Designing a minibinder against a bacterial DUF3168 domain-containing protein

How can a small helical protein hold on to a surface where exposed hydrophobic side chains lie among acidic and polar ones? Burying the first kind is favorable, but the others give up water and need new partners. That is the problem at this site, formed by strands and loops of a bacterial DUF3168 domain-containing protein.

Target sequence: MTADSQWAVQSALYDSLCGDSQLISLLKNGAESIFDAVPDDAALPCLVMAGMRTEAFETQAGGGMKILLSLESYSRYRGMRELKMIMQAVYDHLHGKDDLLVAGHHVIDCRFLSSRTLMDEDGLTRRAVQNFEILTEPAL

Starting binder, 64 residues: GMSIKERILSIIDSPDGIAASAVSIVDNSEPSSDLSKEELKQVRKQILLFAYELWKLKQFVKSQ

At the start, the binder's first helix meets the target loop at Gln60 and Ala61. On its second helix, Leu48, Leu49, Tyr52 and Trp55 cover target Phe57, Ile108 and Leu135, while Arg44, Lys45 and Glu53 form salt bridges.

All structures and outcomes here are computed, and none has been confirmed by experiment. Each step is compared with the reference, the best design so far. Mutations are always in the binder, and target residues are marked as such.

Step 1. What does Gln42→Asp/Arg44→Ile/Glu53→Gln do? Prediction: the variant ranks far lower than the starting design. In the reference, Arg44 pairs with target Glu137, Glu53 pairs with target Arg111, and Gln42 grazes target Asp98. The variant cannot be placed reliably, so its contacts are unknown, but removing the charges behind both salt bridges is a plausible cause.

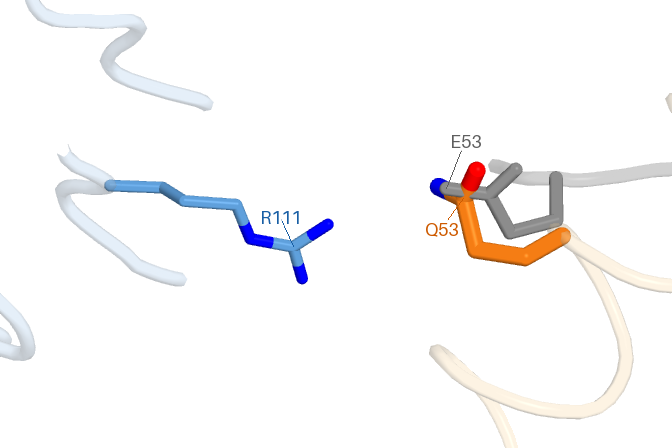
Glu53→Gln beside target Arg111, with the old side chain gray, the new one orange and target residues blue. Dashes in these pictures mark polar contacts in a single prediction; only those that persist from model to model count as bonds in the text.

Step 2. How does Pro15→Leu/Ile25→Glu/Ile47→Pro fare? Prediction: it ranks far higher and becomes the reference, carrying all three mutations forward. Positions 15 and 25 in the first helix and 47 in the second make no lasting target contact, before or after. Yet the hold on the target loop changes: backbone hydrogen bonds to target Gln60 from Ile12 and Ala19 give way to one from Asp13, while Asp16 now rests against target Thr59 and hydrogen-bonds to the backbone of target Gln60. The mutations may act indirectly by adjusting how the helices sit, though none can be credited alone.

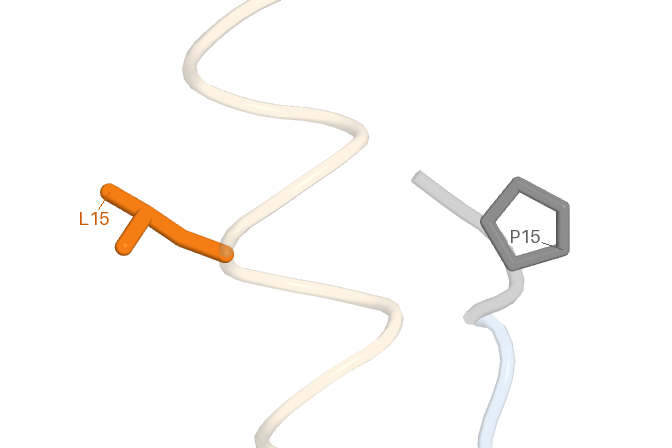
Pro15→Leu, with the old binder laid onto the new pose and no target residue near enough to draw.

Step 3. What follows from Gly17→Asp/Ala20→Val/Gln42→Met? Prediction: computed affinity decreases sharply, and no dependable binding arrangement emerges. In the reference, Gly17 brushes target Gln60, Ala20 nestles against target Gln60 and Ala61, and Gln42 hydrogen-bonds to target Asp98. Larger side chains at 17 and 20 may crowd the loop.

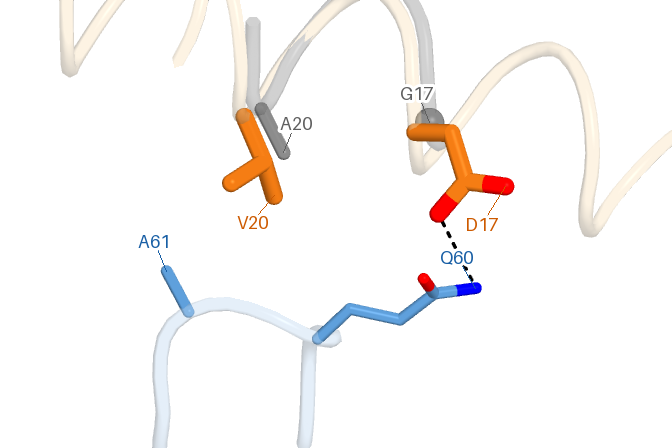
Ala20→Val and Gly17→Asp with target Gln60 and Ala61.

Step 4. What happens with Asp16→Thr/Gly17→Gln/Arg44→Val? Prediction: the design is expected to bind much more weakly, and its position on the target is uncertain. Threonine may not reproduce Asp16's hydrogen bond to the target loop, glutamine adds bulk beside it, and valine cannot pair with target Glu137. Any of these could contribute.

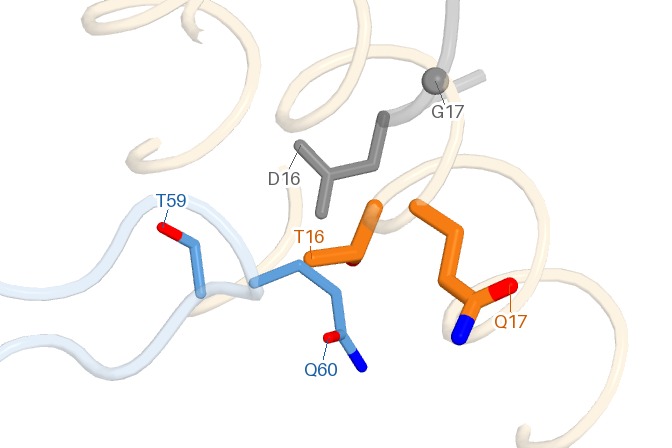
Asp16→Thr and Gly17→Gln with target Thr59 and Gln60.

Step 5. How does Arg44→Val/Leu49→Lys compare? Prediction: it ranks far lower. Val44 loses the salt bridge to target Glu137. Lys49 lies against target Asp109, as leucine did, without forming a salt bridge in return. Lys41 and Gln42 also lose their polar links to target Asp98, suggesting that this stretch of the second helix loosens.

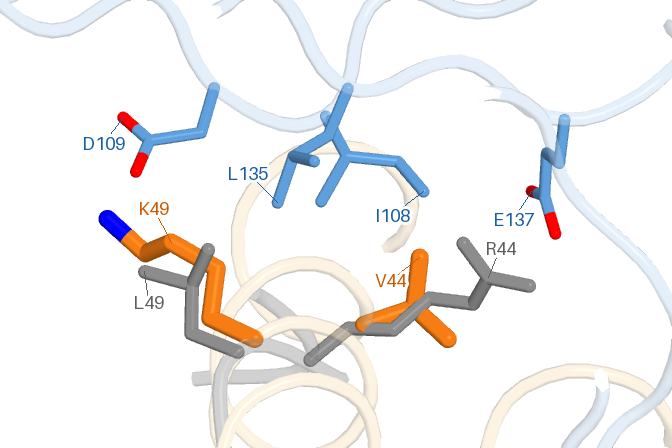
Leu49→Lys and Arg44→Val with target Ile108, Asp109, Leu135 and Glu137.

Step 6. What is the effect of Asp13→Pro/Gly17→Ile/Ala20→Leu? Prediction: modelled binding is greatly diminished, leaving no trustworthy pose. Proline lacks a backbone NH and could disturb the bond from position 13 to target Gln60. As in step 3, bulk at 17 and 20 may keep the first helix away from the loop.

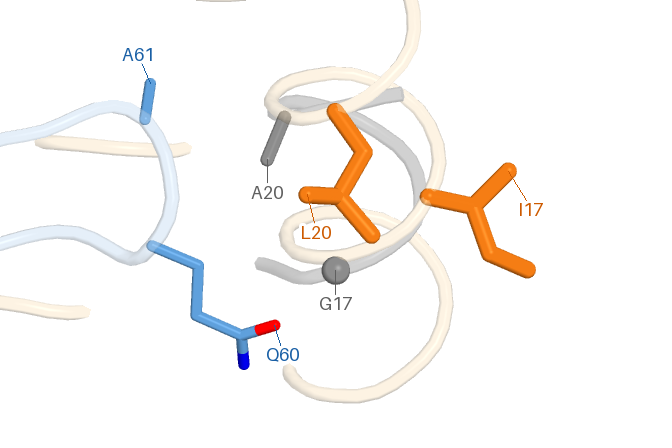
Ala20→Leu and Gly17→Ile near target Gln60 and Ala61, with the variant laid onto the reference pose.

Step 7. What does Ala51→Pro/Tyr52→Met do? Prediction: the variant is expected to bind far worse, and its contacts cannot be assigned. In the reference, Ala51 touches target Thr59, while Tyr52 lies against target Phe57, Lys66, Glu133 and Leu135 and hydrogen-bonds to that glutamate. Methionine has neither ring nor hydroxyl, and proline may distort the helix where it faces the target.

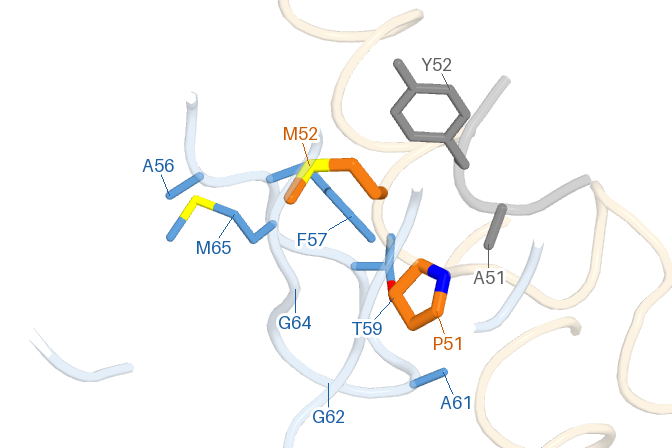
Tyr52→Met and Ala51→Pro laid onto the reference pose, with target residues including Phe57, Thr59 and Ala61.

Step 8. How does Ala51→Pro/Glu53→Asp fare? Prediction: it ranks far lower, with no reliable placement. Aspartate keeps the charge that pairs with target Arg111 but shortens its reach. The proline shared with step 7 is the likelier cause, although it is not tested alone.

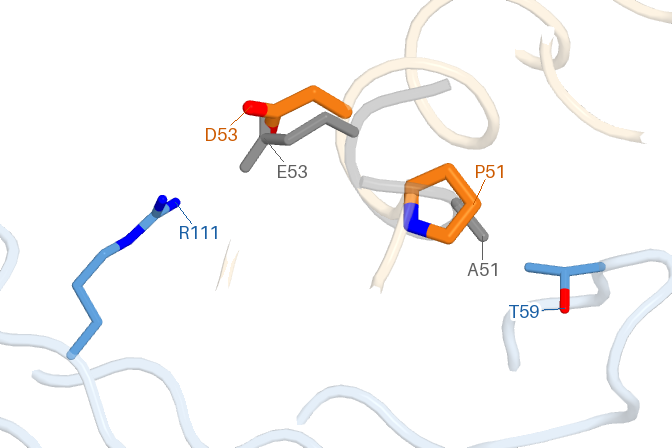
Ala51→Pro and Glu53→Asp laid onto the reference pose, with target Thr59 and Arg111.

Step 9. What follows from Leu48→Met/Tyr52→Met? Prediction: computed affinity decreases. Met48 keeps leucine's contact with target Ile108. Met52 still covers target Phe57 and Leu135, but loses tyrosine's contact with target Lys66 and its hydrogen bond to target Glu133. That acid now also has the binder's Glu53 close by, a possible repulsion. Hydrophobic contact alone seems an incomplete substitute for tyrosine.

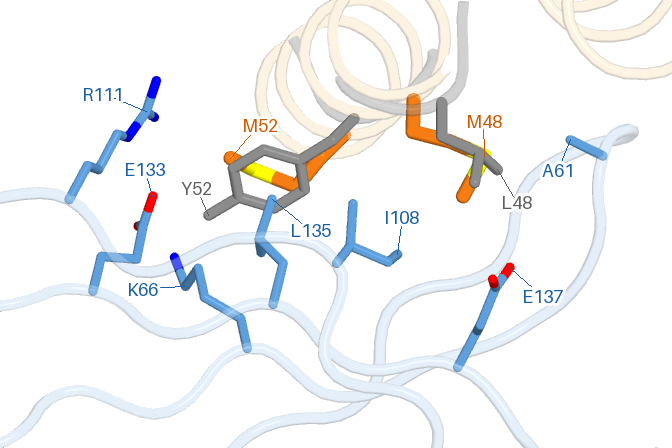
Tyr52→Met and Leu48→Met with target residues including Lys66, Ile108, Glu133 and Leu135.

Step 10. What happens with Lys41→Leu/Glu53→Tyr? Prediction: the design is expected to bind more weakly. Leu41 gives up lysine's salt bridge and hydrogen bond to target Asp98. Tyr53 only skims target Asp109 and Arg111, replacing the ion pair with that arginine. Lys45 also loses its salt bridges to target Asp98 and Asp109, so a weakened charge network probably explains the drop.

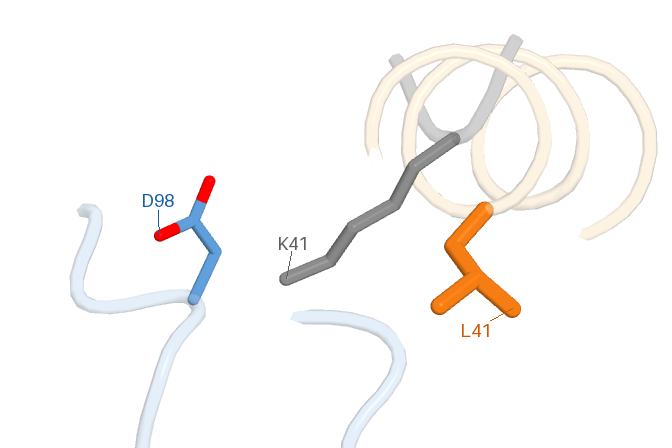
Lys41→Leu with target Asp98.

Step 11. How does Asp34→Ser/Gln42→Arg compare? Prediction: computed affinity is essentially unchanged, and the reference stays. Position 34, in a binder loop, has no persistent target contact with either side chain. Arg42 drops glutamine's hydrogen bond to target Asp98 and finds no steady partner, which suggests that this bond is dispensable.

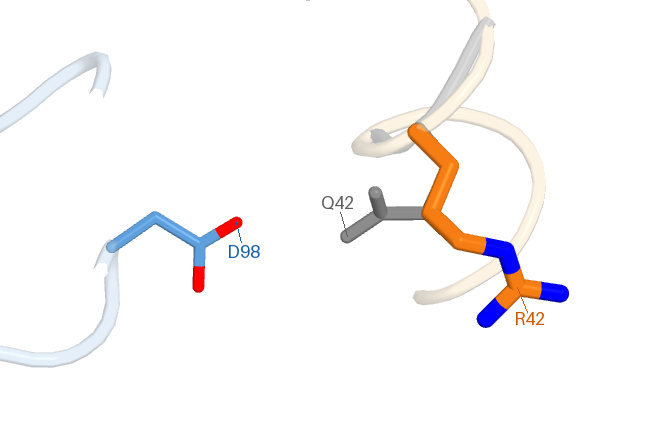
Gln42→Arg with target Asp98.

Step 12. What is the effect of Asp16→Tyr/Arg44→Tyr? Prediction: modelled binding is greatly diminished, and the pose is unresolved. Bulky rings replace both the short aspartate at target Thr59 and Gln60 and the arginine paired with target Glu137. Each helix may thus lose an anchor.

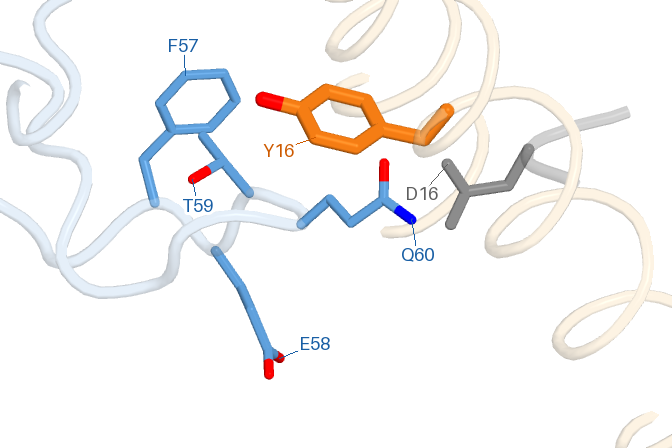
Asp16→Tyr with target Phe57, Glu58, Thr59 and Gln60.

Step 13. What does Asp16→Tyr/Ala51→Ser/Glu53→Gln do? Prediction: the variant ranks far lower and cannot be positioned with confidence. Tyrosine may fit the target loop poorly, serine puts a polar group where alanine met target Thr59, and glutamine removes the charge facing target Arg111. Their effects cannot be separated.

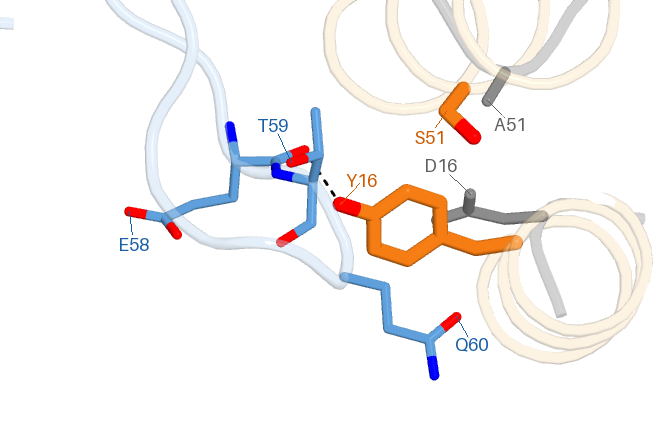
Asp16→Tyr and Ala51→Ser with target Glu58, Thr59 and Gln60.

Step 14. How does Lys45→Asn/Glu53→Asp fare? Prediction: it is expected to bind worse. Asn45 touches target Ile108 but cannot replace lysine's salt bridges to target Asp98 and Asp109, and Lys41 loses its own bridge too. Asp53 still pairs with target Arg111, and Lys56 gains a bridge to target Glu133, so the missing charge at 45 is the more probable cause.

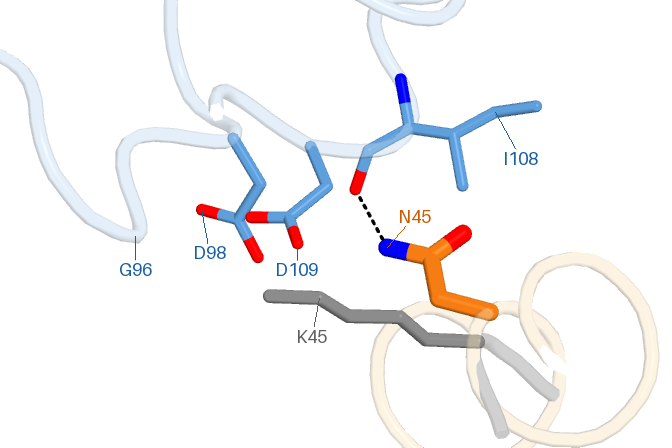
Lys45→Asn with target Gly96, Asp98, Ile108 and Asp109.

Step 15. What follows from Ser3→Thr/Ala51→Gly? Prediction: computed affinity increases, and both mutations enter the reference. Position 3, in a binder loop, has no stable target contact before or after. Gly51 only grazes target Thr59, where alanine rested against it, and Trp55 loses contact with target Glu55. These contacts do not explain the gain.

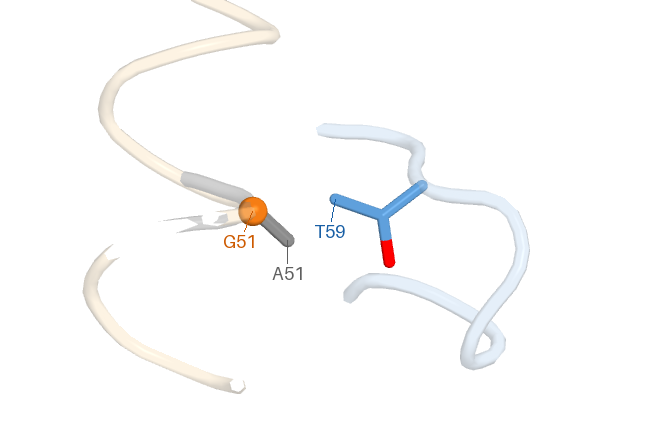
Ala51→Gly with target Thr59.

Step 16. What happens with Asp16→Tyr/Leu49→Phe? Prediction: the design is expected to bind much more weakly. The pose shifts, with Tyr16 hydrogen-bonding to the backbone of target Thr59 and Gln60, and position 49 trading target Ile108 for target Phe57 and Leu135. Meanwhile, Asp13 loses its bond to target Gln60, Ala20 leaves target Ala61, and Glu38 approaches the like-charged target Asp98. The larger rings appear to win local contacts at the expense of the overall fit.

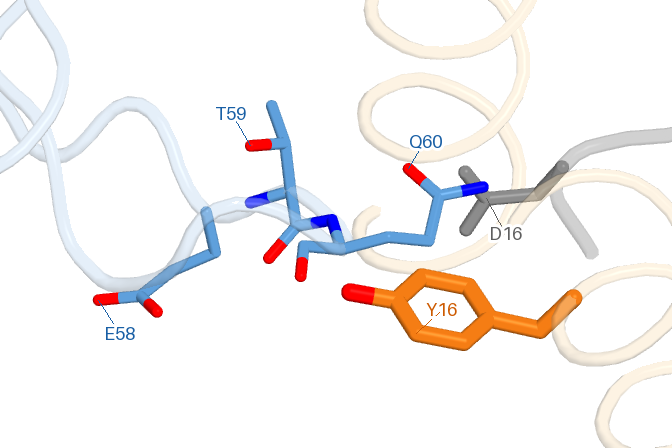
Asp16→Tyr with target Glu58, Thr59 and Gln60.

The best design overall comes from step 15. It carries Ser3→Thr/Pro15→Leu/Ile25→Glu/Ile47→Pro/Ala51→Gly and is predicted to bind far more tightly than the start, with a confidently modelled interface.

Final sequence: GMTIKERILSIIDSLDGIAASAVSEVDNSEPSSDLSKEELKQVRKQPLLFGYELWKLKQFVKSQ

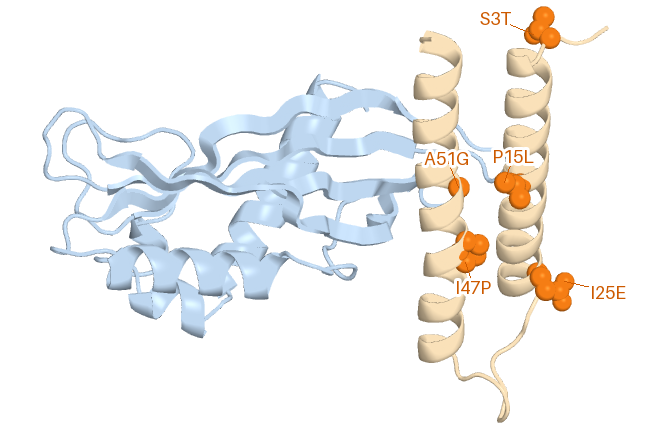
The final complex, with the target pale blue, the binder pale orange and side chains that differ from the start as orange spheres.

What does this target want from a binder? Mutations always come in groups here, so preferences at single positions are inferences. At the target loop from Thr59 to Ala61, the predictions favor a backbone hydrogen bond from binder position 13, a short aspartate at 16 and small residues at 17 and 20. Over the strands, they favor leucines at 48 and 49 against target Ile108, and tyrosine at 52 for both its ring and its hydroxyl. Trp55, never varied, covers target Phe57 and Glu58.

Around this core, the predictions favor complementary charges: Lys41 and Lys45 for target Asp98, Lys45 also for target Asp109, and Arg44 for target Glu137. An acid at 53 seems worth keeping, although its bridge to target Arg111 is not among the final design's main contacts. Position 42 appears more tolerant. The predictions argue against neutralizing those charges, adding bulk beside the target loop, or placing proline at 13 or 51. Both gains leave the main contact side chains intact, so positions outside or at the edge of the interface also deserve exploration.